Interviewer: An exposed phenylalanine sits in the middle of this site on single-stranded DNA binding protein, between a helix and a loop bearing two arginines.

The target sequence is: MADNELTVANGNNFAANGANAVSHFFNTDTMDGKMALYNAMQTADKVDEHLNEPLHVTNVLAQAIEVANQETGEIDSSTRVVIHAEEGDFAAASPALAHAFGNLFAIFGTPDTWDHPLVLKVVEKKSRRGFKFYDLELVSEKDRG

The starting minibinder is: SIERDEMRFLREFKAEYQALMREYNSATDEARRAEARRRIDALKQEFVEDYKGDPAEFEADVA

Predicted structure:
């Protein structure tokens, strides 16, 4: 409870907020914005079921979380990212995905400044060690079908 | 799963970083200290290049 703080983020500190913080760009001055934030946090589907699909993204939130390591019982820190799109809400526990959005925001501005949705795909990339990560690809206008 | 792979990656980098920091901090020989420092720098560079993350994420967990 004391660890869940909701803050309006900016492109320079998305996913860099302290532990247990929630960074988002919803307009919580309105009931519609509050409801959208609540639903995004509560009812998101899994990103894995929608890889390589174009999403018309209008907002993003990130939440610091802890996850149990089922093999060791240790607690690891992670970041839950929820992508708010016209197609729905999609979530993954992935600091890499949060970093990808942070980099995107540094170039294109934060969602509260966008005049229209950005069309993105969530894709899989591999490290040189063979570990899989999420990453983002922008979809060009001519590929927006 | 991709989420599990990412966590394994982070755990491996944290463990390797911690081991290298212990070597760096305990080395009394300058050649050993310099080698540990070089490996720390290489590890950080790999993290940034592959993961696009901030090395401070695992540096903060080192006592």

How do they meet?

Designer: The binder's first two helices close around that phenylalanine, target F133, while acidic side chains face target R128 and R129. Every structure and outcome here is computed, with binding predicted from a modeled interface rather than measured.

Interviewer: What happens with the binder mutations L10S, L43P, G53D and E57P?

Designer: L10, L43 and G53 only graze target P95, R129 and H99, respectively, and E57 hydrogen-bonds to H99. Predicted affinity is far lower, and no reliable pose emerges. The prolines probably disrupt their helices, though neither is tested alone.

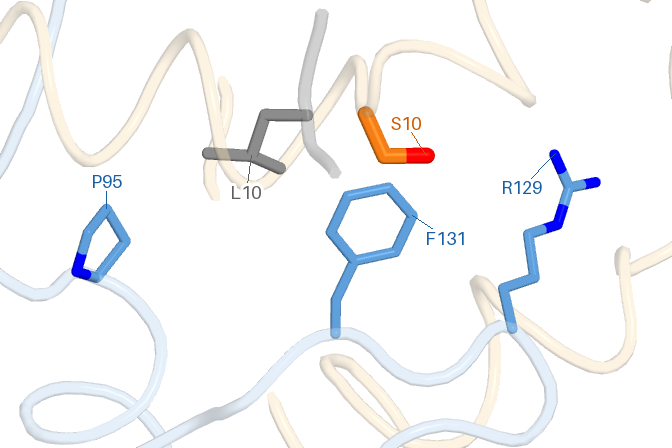
L10S overlaid on the earlier pose near target P95, R129 and F131, with the old side chain gray, the new one orange and target residues blue. The close-ups each come from a single predicted structure, whose polar contacts are dashed; the text goes by what most predictions agree on, which may be fewer bonds.

Interviewer: And M7V with R11N?

Designer: In the first helix, M7 rests against target V67 and D76, and R11 forms a salt bridge with D76. The variant scores about level with the parent sequence, which is retained. V7 still touches D76 and N11 hydrogen-bonds to it, so smaller, neutral side chains seem adequate.

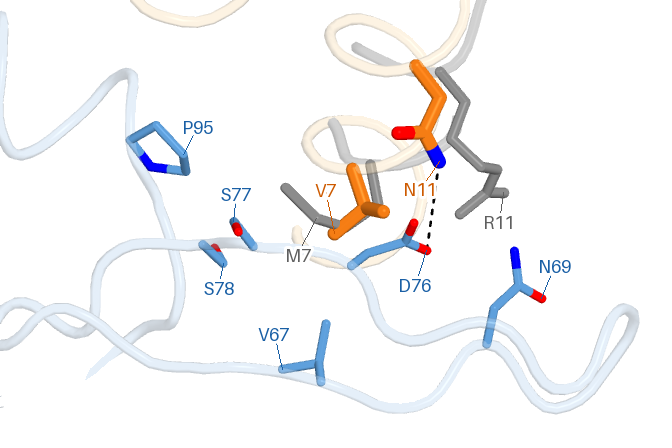
M7V and R11N beside target V67, N69 and D76.

Interviewer: What about I2Y, E3S, E6Y and Y51R?

Designer: I2 lies across target E124 and K132 through Y134. E3 hydrogen-bonds to the target backbone at A93, E6 to target S94 and the A96 backbone, and Y51 also bonds to A96 while touching target H99 and F133. This combination scores far below the parent sequence. It has no dependable pose, perhaps because several anchors change at once.

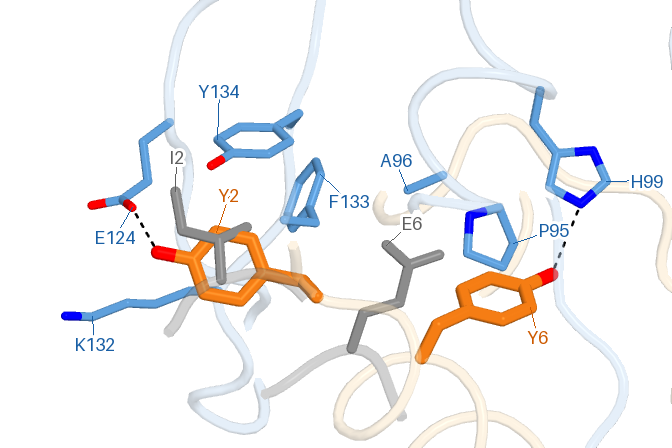
I2Y and E6Y among target P95, A96, E124, F133 and Y134.

Interviewer: Suppose the mutations are E3N and E6V.

Designer: These replace the first-helix glutamates that bond to target A93, S94 and A96. Predicted affinity is much lower, and the binder cannot be placed with confidence. The shorter side chains may fail to reach those partners, and valine's cannot hydrogen-bond.

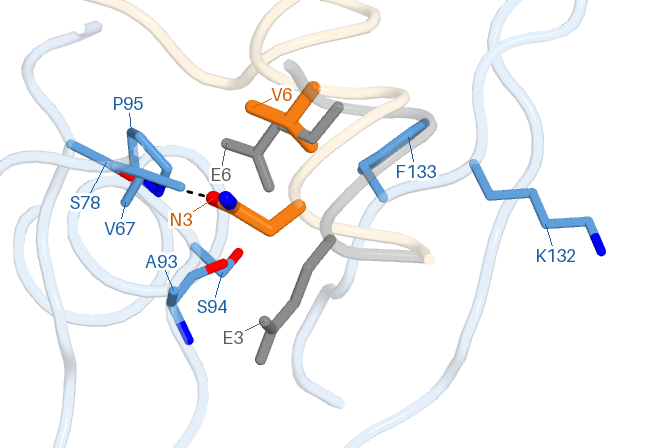
E3N and E6V near target A93, S94, P95 and F133.

Interviewer: How does E12Q fare?

Designer: E12, in the first helix, leans on target F131. Predicted affinity is essentially unchanged, so the parent sequence stays. Q12 keeps that contact and hydrogen-bonds to target R129, suggesting that the charge is dispensable here.

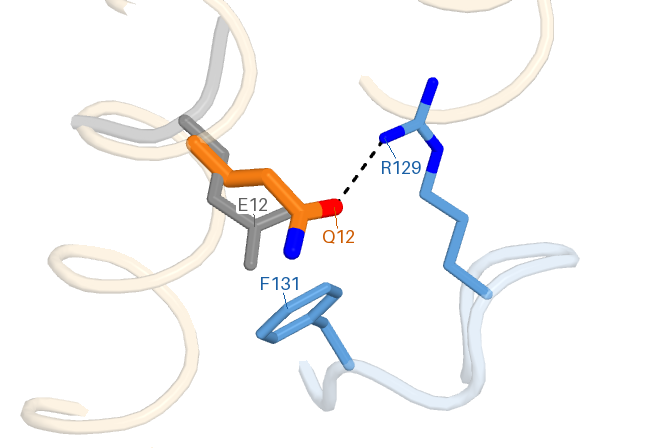
E12Q with target R129 and F131.

Interviewer: And F13Y with E46I?

Designer: F13 touches target R129, while E46, on the second helix, contacts both loop arginines and pairs its charge with R129. By the score, the variant is far inferior, with no trustworthy pose. Removing an acid beside two arginines is a plausible cause, but the tyrosine could contribute.

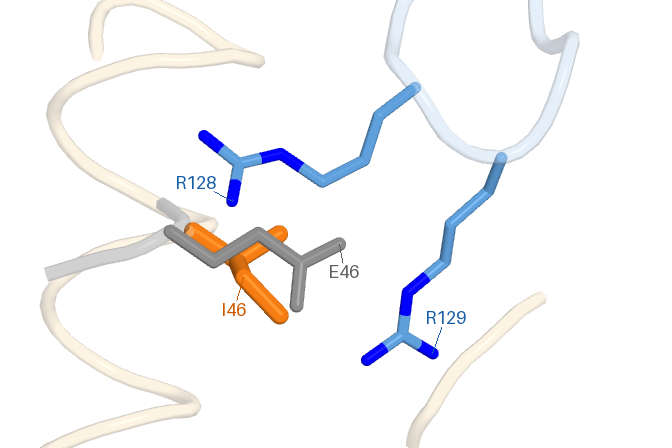
E46I overlaid on the earlier pose beside target R128 and R129.

Interviewer: What do R8Q and Y51F do?

Designer: R8 contacts target F131 and forms a salt bridge with target E71. Y51, ending the second helix, bonds to the target's A96 backbone. Predicted affinity is higher, and this becomes the parent sequence. Both polar links disappear, but Q8 stays on F131, and F51 adds target P95 to its contacts with A96, H99 and F133. Nonpolar packing may compensate, although neither mutation can take sole credit.

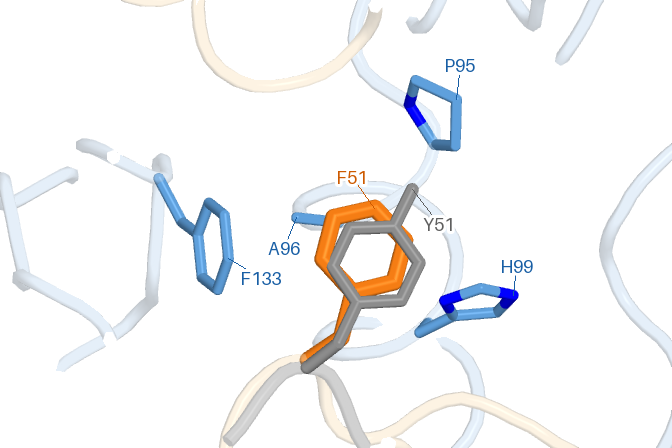
Y51F among target P95, A96, H99 and F133.

Interviewer: What about F51Y, K52T, E57M and E59L?

Designer: F51 occupies that same patch, and K52, in the following loop, pairs with target D135. In the third helix, E57 bonds to target H99, while E59 has no lasting contact. The variant scores above the parent sequence and replaces it. Y51 touches target A96 and F133; T52 meets target K125, F133 and D135 and bonds to the Y134 backbone. M57 settles on target P95, binder D54 reaches H99, and L59 makes no steady contact. The loop and third helix may fit more snugly, but the contributions cannot be separated.

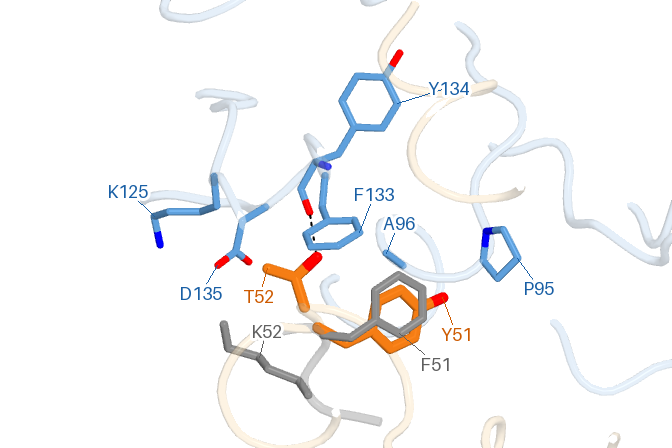
K52T and F51Y, with the old binder overlaid on the new pose, near target A96, K125, F133, Y134 and D135.

Interviewer: How about E49Y?

Designer: E49, in the second helix, forms a salt bridge with target R128. The mutation is inferior by the score. Y49 merely brushes the arginine, and binder M57 loses target P95. A ring apparently cannot replace the charge pair.

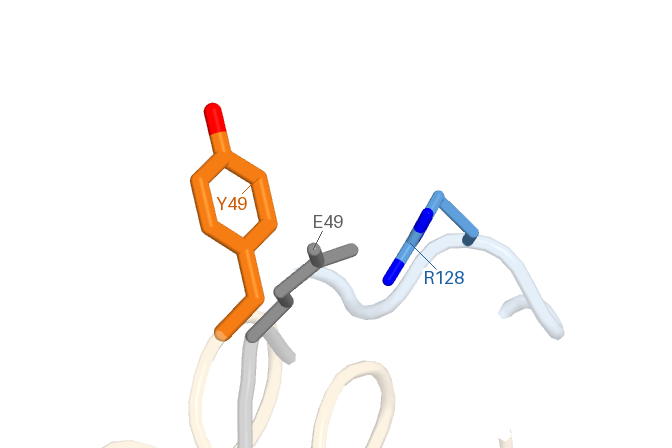
E49Y beside target R128.

Interviewer: And E6Y with F9Y?

Designer: E6 bonds to target S94 and A96, and F9, a helical turn away, rests on target F131 and F133. Predicted affinity is lower. Y6 lies against target P95, A96 and F133 without those hydrogen bonds, while Y9 trades F133 for target S127. Either loss could matter.

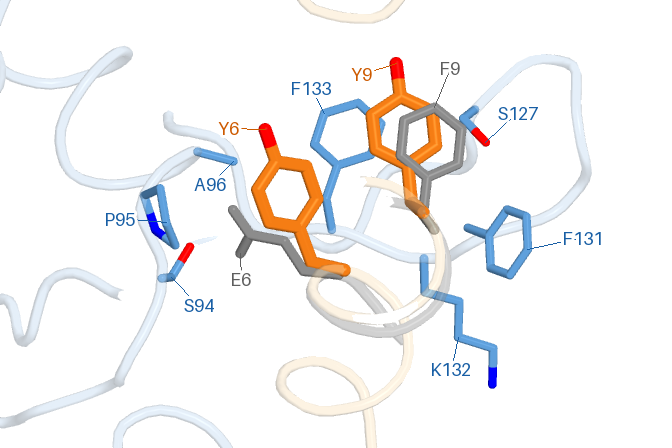
E6Y and F9Y near target S94, A96, S127, F131 and F133.

Interviewer: What comes of F13M?

Designer: F13 sits in the first helix against target R129. The variant is superior by the score and becomes the parent sequence. M13 keeps that contact, and binder Y51 gains hydrogen bonds to target A96 and K125, although some packing elsewhere is lost. A flexible side chain may let the binder seat better, but the local contacts alone do not explain the gain.

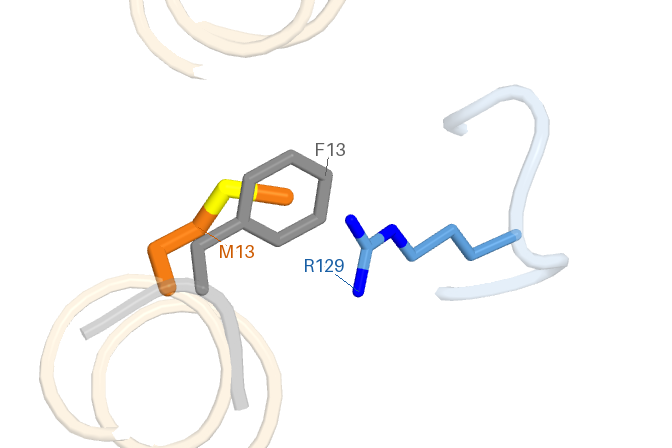
F13M beside target R129.

Interviewer: What about E3L and M57S?

Designer: E3 touches target A92, A93 and Y134 and bonds to the A93 backbone; M57 covers target P95 and H99. The pair scores far below the parent sequence. L3 only touches A93, without the bond, and S57 has no persistent contact. Two separate parts of the interface probably loosen together.

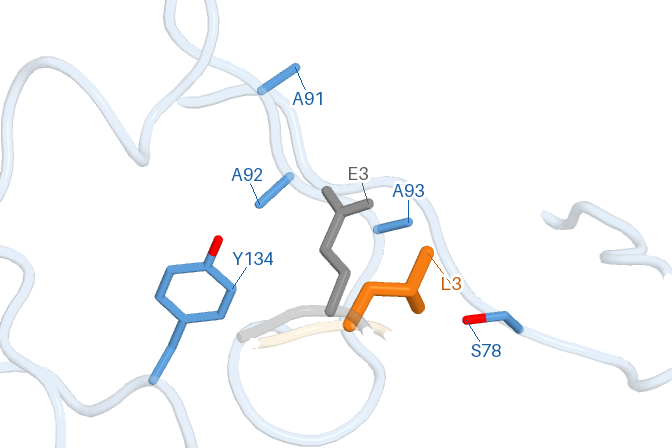
E3L near target A92, A93 and Y134.

Interviewer: And E6S alone?

Designer: E6 rests on target F133 while bonding to target S94 and the A96 backbone. Predicted affinity is far lower. S6 retains F133 but neither bond, and binder D54 loses target H99. Serine is polar but seemingly too short, suggesting that glutamate's reach and carboxylate both matter.

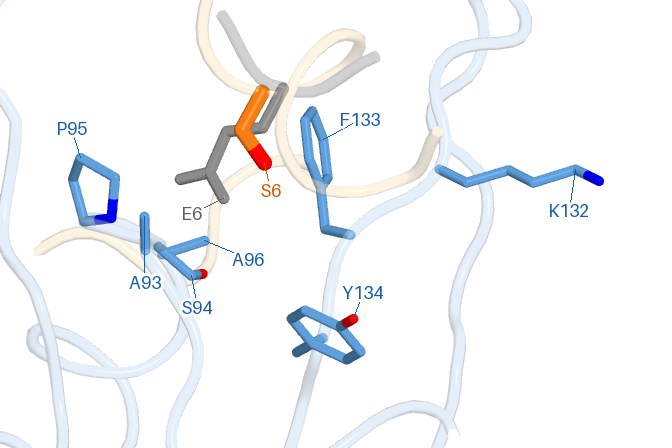
E6S near target S94, A96 and F133.

Interviewer: How do I2Y, Q8N, L10Q and D50S fare?

Designer: I2 lies on the target strands around E124 and F133, Q8 touches target F131, and L10 skims target P95. D50 contacts target S127 and holds R128 through a salt bridge and a backbone hydrogen bond. The variant is greatly inferior by the score. Y2 gains target D48 and L51 and a bond to E124, while N8 and Q10 keep the old contacts. S50 retains only S127, and binder E49 also loses its bridge to R128. The losses at that arginine may outweigh the added packing.

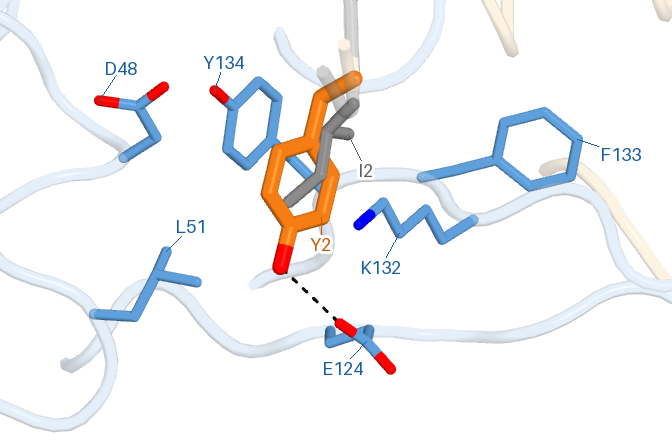
I2Y among target D48, L51, E124, K132, F133 and Y134.

Interviewer: What happens with E49W and Y51L?

Designer: E49 pairs with target R128, and Y51 touches target A96 and F133, with hydrogen bonds to A96 and K125. This scores far below the parent sequence. W49 lies against R128, but neither it nor binder D50 forms a salt bridge there, and binder L51 keeps only F133. Lost charge pairing and the missing ring at 51 are both plausible causes.

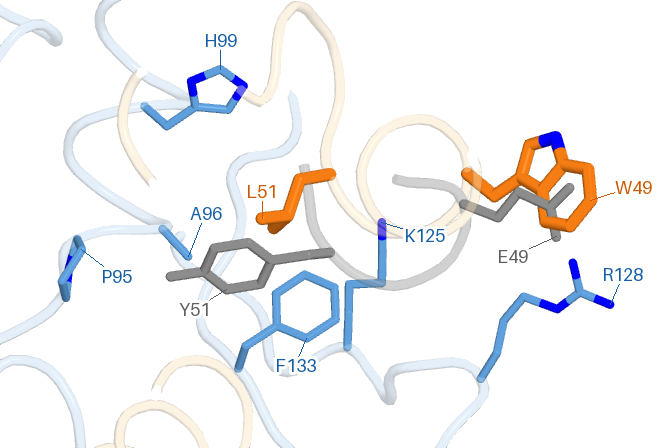
Y51L and E49W near target A96, K125, R128 and F133.

Interviewer: And Q8W with M13W?

Designer: Q8 contacts target F131, and M13 contacts target R129. Predicted affinity is much lower. W8 stays on F131, but W13 finds no steady partner, and binder E12 loses both R129 and F131. The bulky rings may fit poorly beside this loop.

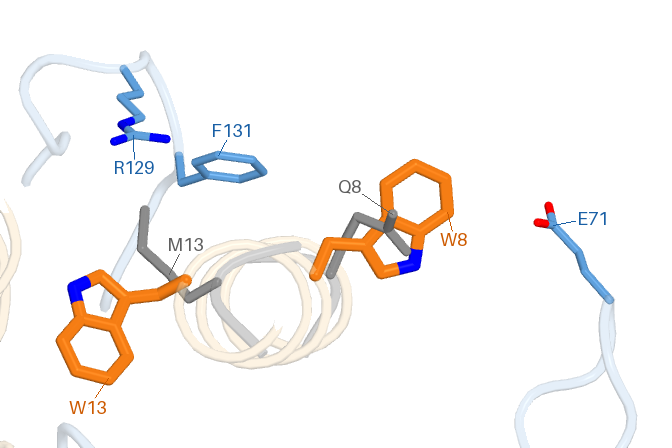
Q8W and M13W with target E71, R129 and F131.

Interviewer: What about E6M with Y51L?

Designer: E6 and Y51 both touch target F133 and bond to the target's A96 backbone, with E6 also bonding to S94. By the score, the result is far inferior. M6 rests on target P95 and A96, and binder L51 on F133, neither making hydrogen bonds. Nonpolar contact alone appears insufficient here.

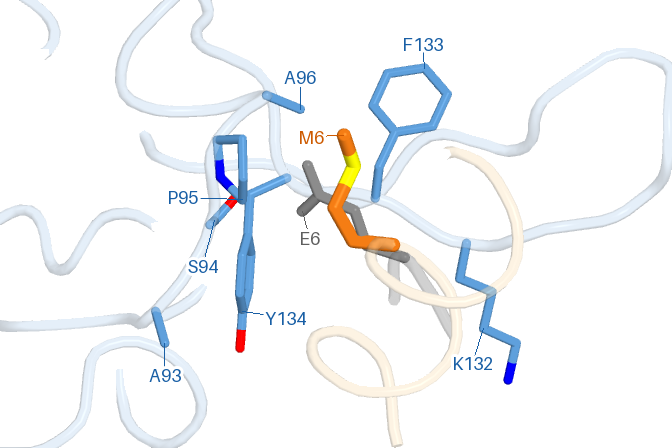
E6M near target S94, P95, A96 and F133.

Interviewer: Which design comes out best overall?

Designer: The one carrying R8Q, F13M, K52T, E57M and E59L, with tyrosine restored at 51. Its predicted affinity is far higher than the starting design's, and its interface is modeled with confidence.

Its sequence is: SIERDEMQFLREMKAEYQALMREYNSATDEARRAEARRRIDALKQEFVEDYTGDPAMFLADVA

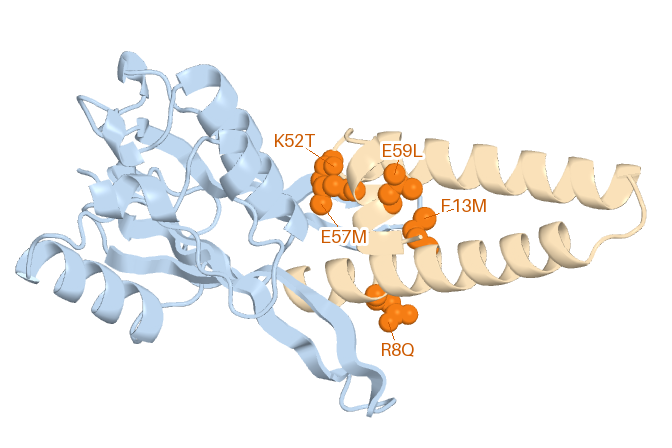
The final complex, with the target pale blue, the binder pale orange and side chains that differ from the start as orange spheres.

Interviewer: So what does this target want from a binder?

Designer: The predictions favor glutamate at binder position 6, reaching target S94 and the A96 backbone; every variant that replaces it scores below its parent sequence. They also favor acids at 46, 49 and 50 facing target R128 and R129, though only 49 is tested alone, and methionine over phenylalanine at 13.

Evidence from combined mutations points to glutamate at 3, tyrosine or phenylalanine at 51, and T52 and M57 near the target helix carrying P95, A96 and H99. Binder I2 and F9 supply nonpolar packing around target F133, while positions 7, 11 and 12 tolerate the modest changes tried. The predictions argue against prolines within helices, paired tryptophans at 8 and 13, and giving up the central hydrogen bonds or the salt bridges to target R128 for extra bulk.